The target is a permuted papain-like amidase of the YaeF/YiiX (C92) family from Paenibacillaceae, or possibly one domain of it. The binder is an 85-residue minibinder.

Target sequence: MAKYPGTAIEMKAGDVLYSKKSLSTYFVGHVAIVGKSLNVYHAYPYGPGRTEGIDTYVASFANGDTISILRRGDGGTEAGVWAKNHINDIEKYYFNMDLDNVKLNYCSKFVWQAYIYAYNIDISDRNLTLKSRATHIYPDQIRDSSKLSLQGSIKVKK

Starting binder: QSRSERRRKEEMMLMRRVEVFFEMFEQLLEEFEKFEEEDDDDDDLRRDFFDFFEFLFERFFAEIRESGASDYFYFFFYFLRRFRR

The site is made of target loops bearing aromatic residues such as F27, Y94, F95 and Y138, alongside charged K21, D98 and R133. Two binder helices lie against it. All structures and binding outcomes here are computed estimates, and none has been measured. Every mutation is in the binder, and each design is compared with the current lead, initially the starting binder.

Q: On the second helix, L45 rests against target M97 and A134, and R59 against target K21; first-helix M15 has no lasting contact. Do M15E, L45V and R59E make this a weaker binder?

A: Yes, it is predicted to be weaker. V45 only grazes its partners, and neighbouring E58 leaves target K21. Shortened reach at 45 may contribute.

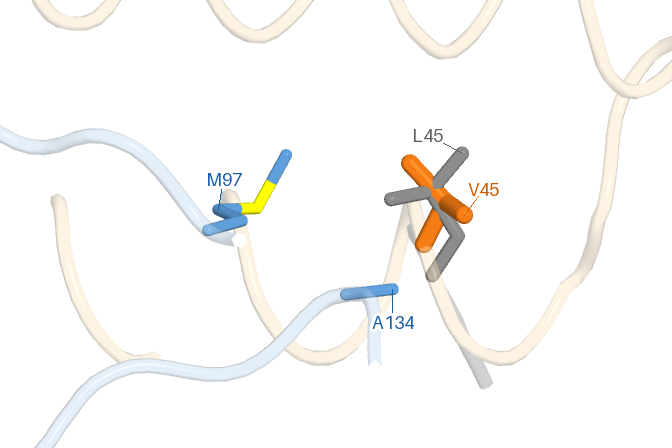
L45V beside target M97 and A134, with the old side chain gray, the new one orange and target residues blue. Dashes in these pictures mark polar contacts in a single prediction; the discussion ignores those that don't recur across predictions.

Q: First-helix R17 touches target L23, Y26 and F27 and hydrogen-bonds to L23's backbone. Second-helix E63 meets target S22 and F27, while loop residue D40 has no steady partner. With R17L, D40I and E63F, does the binder hold on as well as before?

A: Yes, and even better in the prediction, so this becomes the current lead. L17 keeps target Y26, F63 lies against F27, and binder K34 gains a salt bridge to target D98. Nonpolar side chains plausibly suit these aromatic rings, though no mutation can be credited alone.

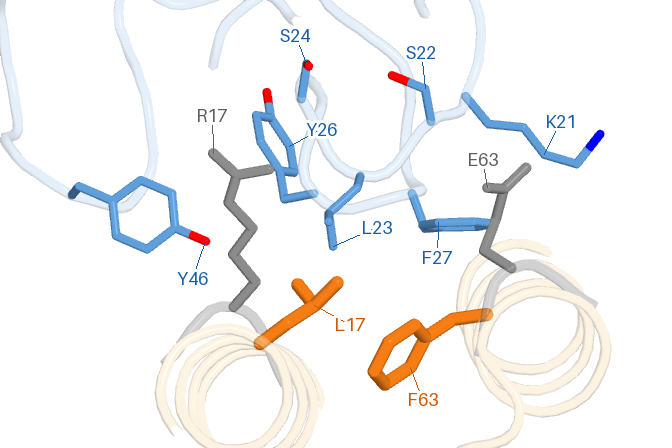
R17L and E63F near target L23, Y26 and F27.

Q: Along the second helix, F49 touches target M97, F52 meets F95, H136 and Y138, and A62 meets K21 and F27. Does binding get worse or better with F49I, F52M and A62W?

A: Worse, the prediction suggests. I49 keeps its partner and W62 adds target S22, but M52 loses F95. A flexible methionine may fill this aromatic cluster less well than a ring.

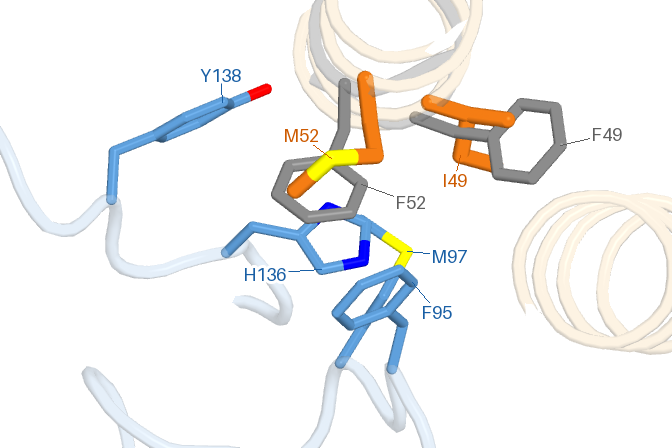
F52M and F49I with target F95, M97, H136 and Y138.

Q: In the first helix, F21 covers target F27 and V28, and L28 touches F95. What do you predict F21M and L28E do to target engagement?

A: Much weaker engagement is expected, and the binder cannot be placed reliably. Burying a charge beside target F95 would be costly, although losing the ring at 21 could also matter.

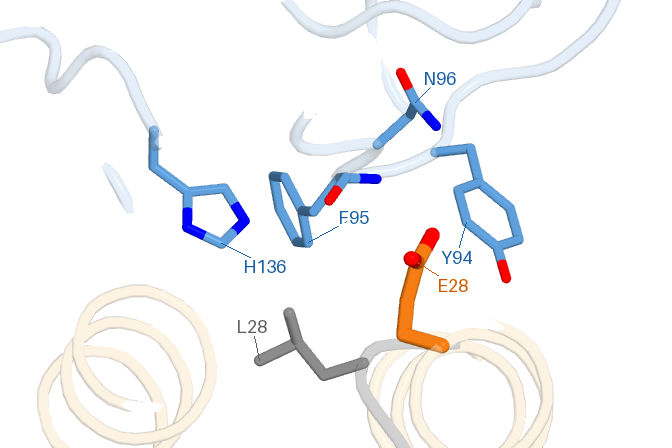
L28E near target Y94, F95 and N96, with the variant overlaid on the earlier design's pose.

Q: L45 touches target A134, and E66, late in the second helix, touches target F27. Would a design with L45A and E66H bind more weakly than the current lead, or more strongly?

A: More weakly, by prediction. H66 retains target F27, but A45 hardly reaches M97 or A134, again suggesting that 45 needs a longer side chain.

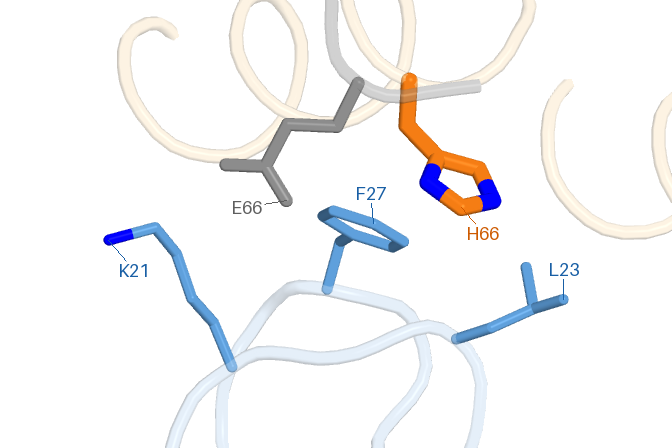
E66H near target K21, L23 and F27.

Q: F49 sits against target M97, and E66 against target F27. What do F49L and E66K do to affinity?

A: They reduce predicted affinity. Both contacts survive, but binder E31 loses its hydrogen bond to target N96, and R59 sits near the similarly charged target K21. These indirect shifts leave the cause uncertain.

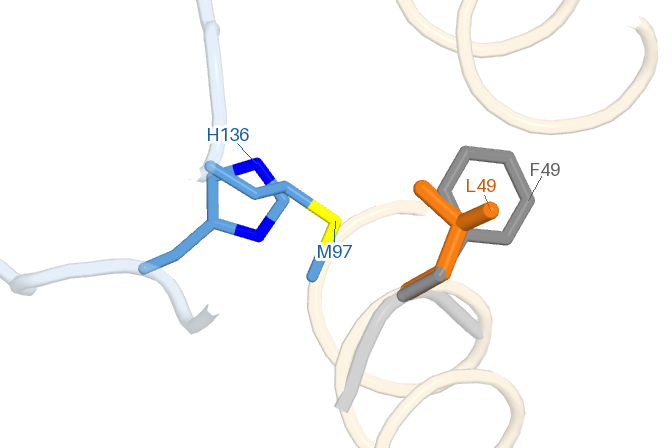
F49L beside target M97 and H136.

Q: First-helix M24 reaches target Y26, V28, P45 and F95. Opposite it, F55 touches target V28 and Y138, and A62 touches K21 and F27. Do M24I, F55W and A62D weaken binding?

A: Yes, modelled binding is weaker. W55 adds target P139, but I24 keeps only F95 and D62 just brushes K21. Branched isoleucine probably lacks methionine's reach.

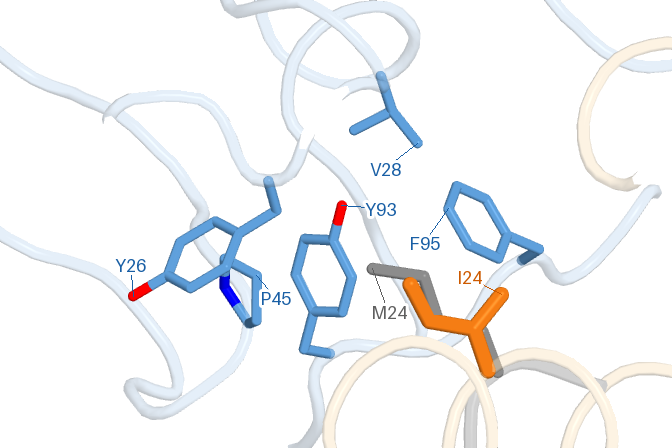
M24I among target Y26, V28, P45, Y93 and F95.

Q: R59 now lies along target K21, F27 and V28, hydrogen-bonds to V28's backbone and forms a salt bridge with D140. L45 touches target A134. With L45V and R59S, does the binder hold on as well?

A: No, it is predicted to hold far less well. V45 keeps its contact. S59 hydrogen-bonds to target K21 but loses the backbone bond and salt bridge, which likely require arginine's long, charged side chain.

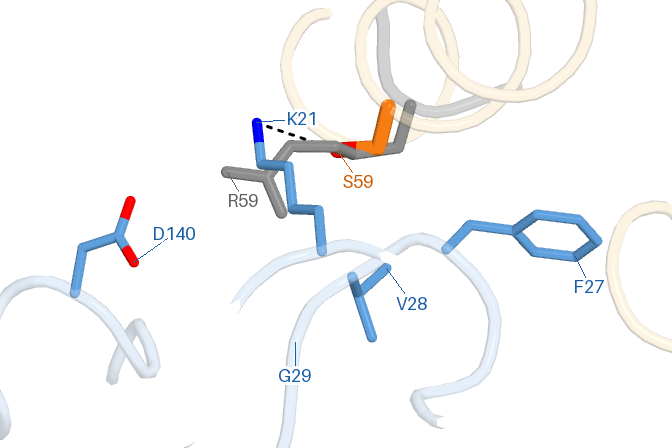
R59S with target K21, F27, V28 and D140.

Q: Second-helix D48 forms a salt bridge with target R133 and a hydrogen bond with T135. E66 touches target F27, and first-helix M13 has no regular partner. Is binding worse or better with M13I, D48E and E66D?

A: Worse, as computed. I13 gains target L23, but E48 loses the salt bridge and D66 scarcely reaches F27. Keeping a charge may not suffice when side-chain length changes.

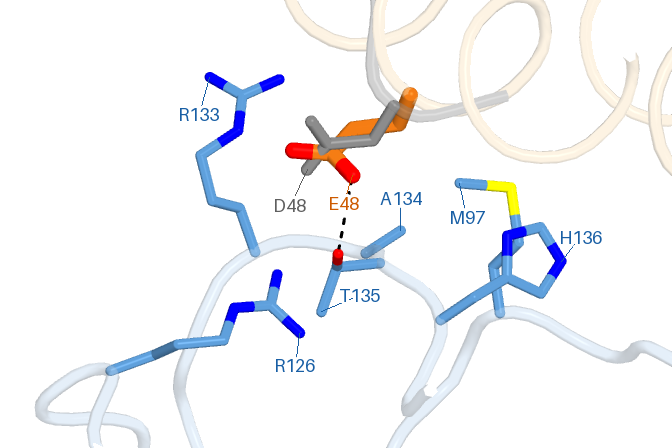
D48E near target R126, R133 and T135.

Q: On the first helix, Q27 touches target Y94, with a backbone hydrogen bond, and K34 pairs with target D98. What follows for engagement from Q27S and K34R?

A: Stronger engagement is predicted, and this design becomes the current lead. S27 stays against target Y94 and hydrogen-bonds to F95's backbone, while R34 preserves the salt bridge. Small serine may fit closely against the loop, but arginine could also contribute.

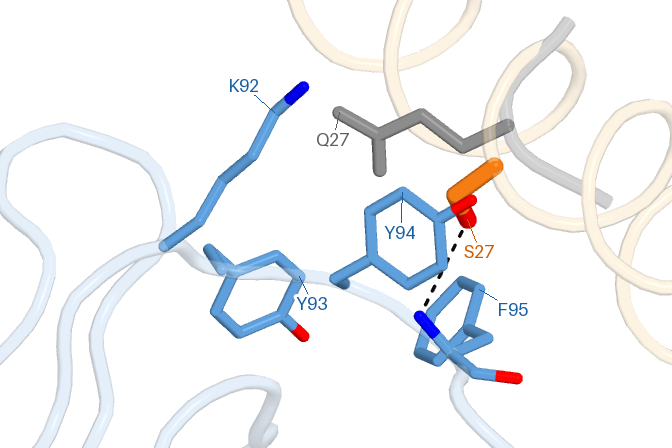
Q27S beside target Y93, Y94 and F95.

Q: First-helix E30 hydrogen-bonds to target Y94, second-helix L56 touches F95, and R59 bonds to V28's backbone. Would E30Q, L56Q and R59E bind more weakly or more strongly?

A: Far more weakly, the model suggests. Q30 bonds to target K92 instead, Q56 leaves F95, and E59 loses V28. Binder F21 also parts from target F27 and V28. Polar glutamine at 56 and the reversed charge at 59 probably unsettle the interface's centre.

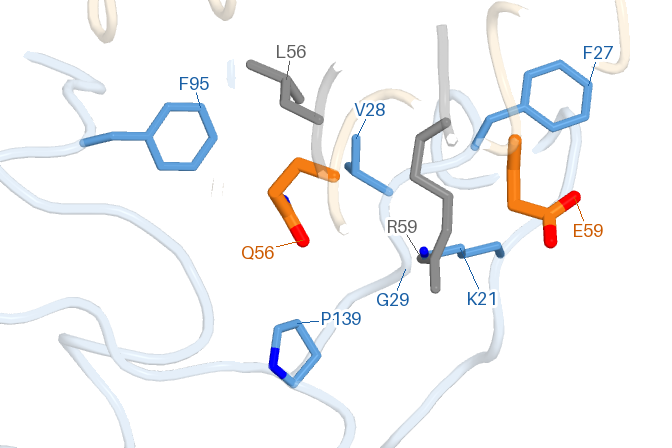
R59E and L56Q near target K21, F27, V28 and F95.

Q: L17 touches target Y26, loop residue D42 skims R133, and A62 touches F27. How do L17M, D42P and A62D affect affinity?

A: Predicted affinity falls sharply. Yet M17 adds target L23 and F27, and D62 forms a salt bridge with K21. P42 makes no lasting contact, and binder L28 loses target F95. The contacts do not clearly explain so large a drop.

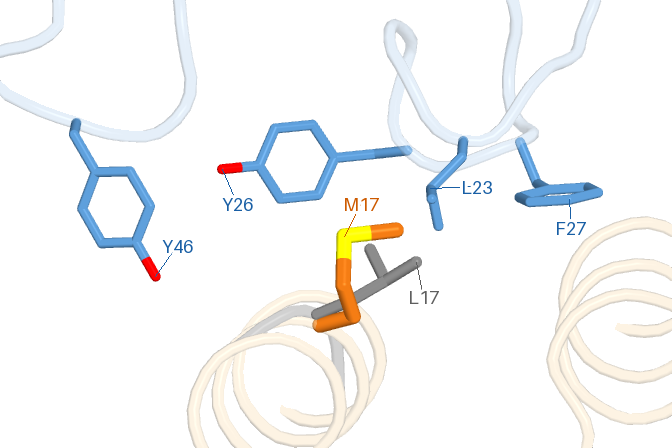
L17M with target L23, Y26 and F27.

Q: First-helix E31 hydrogen-bonds to target N96 and M97's backbone. F52 nestles among target F95, H136 and Y138, and R59 bonds to V28's backbone. Do E31N, F52N and R59L make a weaker binder?

A: Yes, far weaker by prediction, with no trustworthy bound arrangement. Removing an aromatic anchor and altering hydrogen-bonding residues together is a likely cause, though their shares cannot be separated.

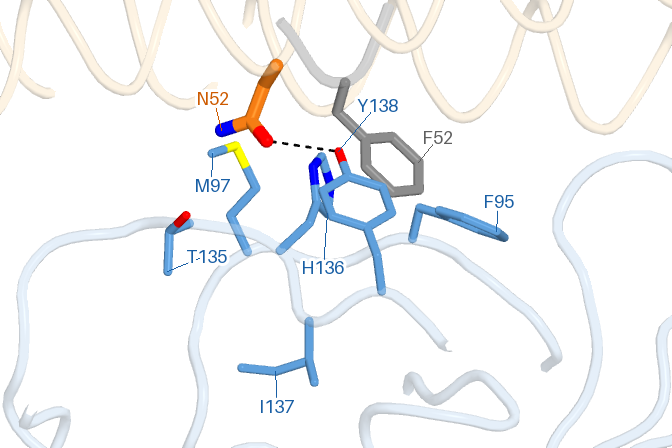
F52N among target F95, H136 and Y138.

Q: D48 bonds to target R133 and T135, F55 touches V28 and Y138, and F63 touches F27. With D48E, F55Y and F63L, is the hold as good as before?

A: No, the modelled hold is much poorer. E48 switches its salt bridge to target R126, Y55 bonds to V28's backbone, and L63 keeps F27. Binder F21 and M24 both lose target V28, so the new hydroxyl may disturb existing packing.

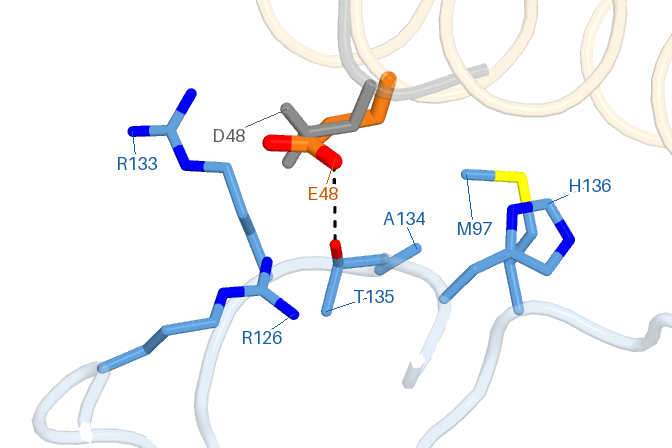
D48E with target R126, R133 and T135.

Q: M24 reaches target V28, Y93 and F95, while A62 touches F27. Does binding get worse or better with M24I and A62E?

A: Much worse, according to the prediction. Again I24 keeps only target F95, and E62 trades F27 for a salt bridge with K21. That ion pair apparently cannot repay the lost nonpolar contact.

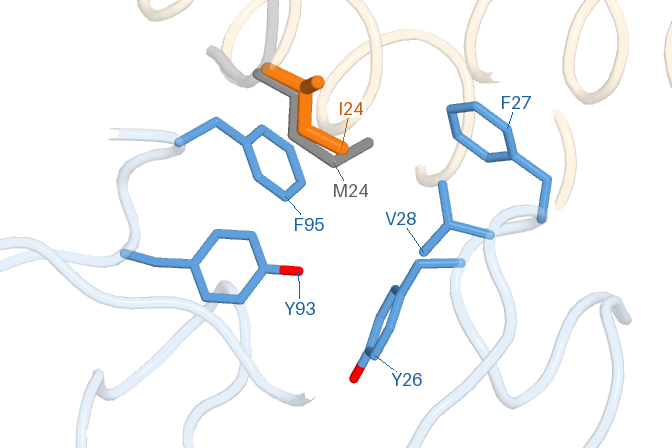
M24I near target V28, Y93 and F95.

Q: First-helix F35 touches target M97, E66 touches F27, and M24 meets V28, Y93 and F95. What would you predict for M24Y, F35Y and E66M?

A: Far weaker engagement is expected. Y24 hydrogen-bonds to target Y26's backbone, Y35 bonds to D98 and A134's backbone, and M66 keeps F27. However, binder F21 loses target V28 and L28 loses F95, perhaps because bulky Y24 crowds its neighbours.

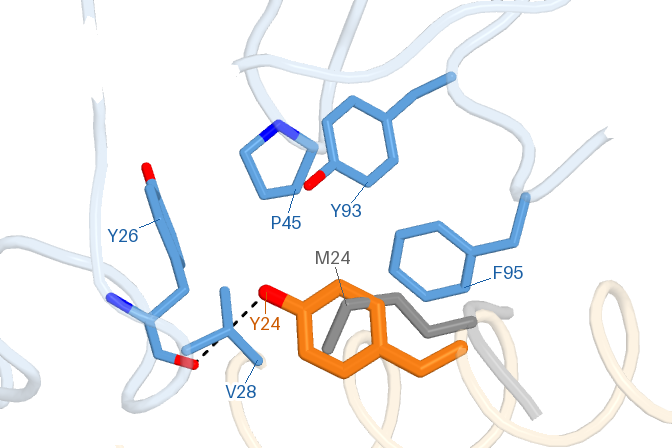
M24Y among target Y26, V28, P45, Y93 and F95.

Q: First-helix F22 has no persistent target contact, and second-helix D51 only grazes target Y138. Would F22K and D51S bind more weakly or more strongly?

A: Probably neither; predicted binding is roughly equal, and the current lead stays. K22 remains uninvolved, while S51 gains a backbone hydrogen bond with target Y138. Both positions seem peripheral.

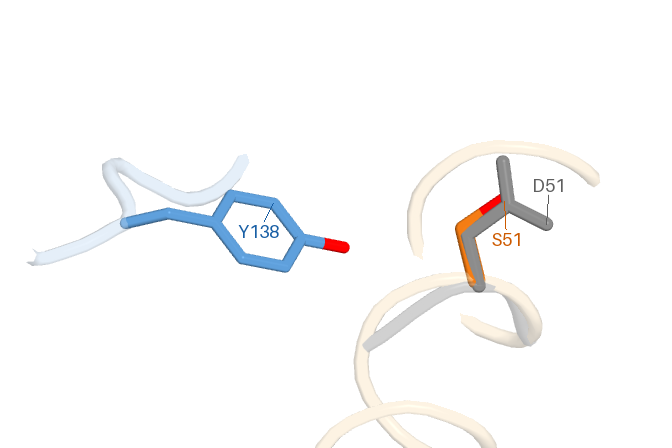
D51S beside target Y138.

The best design overall carries R17L, D40I and E63F together with Q27S and K34R. It is predicted to bind far better than the starting binder, with a confidently modelled interface.

Final binder: QSRSERRRKEEMMLMRLVEVFFEMFESLLEEFERFEEEDIDDDDLRRDFFDFFEFLFERFFAFIRESGASDYFYFFFYFLRRFRR

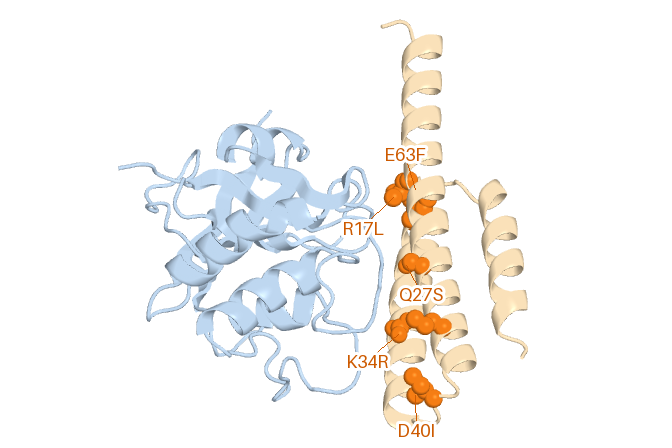
The final complex, with the target pale blue, the binder pale orange and side chains that differ from the start shown as orange spheres.

Because mutations came in groups, the lessons for single positions are inferences. The predictions favor a nonpolar centre over target F27, V28, F95 and Y138: aromatic rings at binder 21, 52, 55 and 63, leucines at 28 and 56, and slender methionine at 24. Around it, they favor binder L17 against target Y26, L45 against A134, F49 against M97, and a small A62 beside F27.

At the polar rim, they favor binder S27, E30 and E31 along target Y94 to M97, R34 against D98, short acidic D48 against R133 and T135, and R59 reaching V28's backbone. They disfavor polar residues in the centre, branched or bulky replacements at 24, shortening 45, lengthening 48, acids at 62 and replacing R59. New hydrogen bonds or salt bridges did not rescue predicted binding in designs that lost central packing.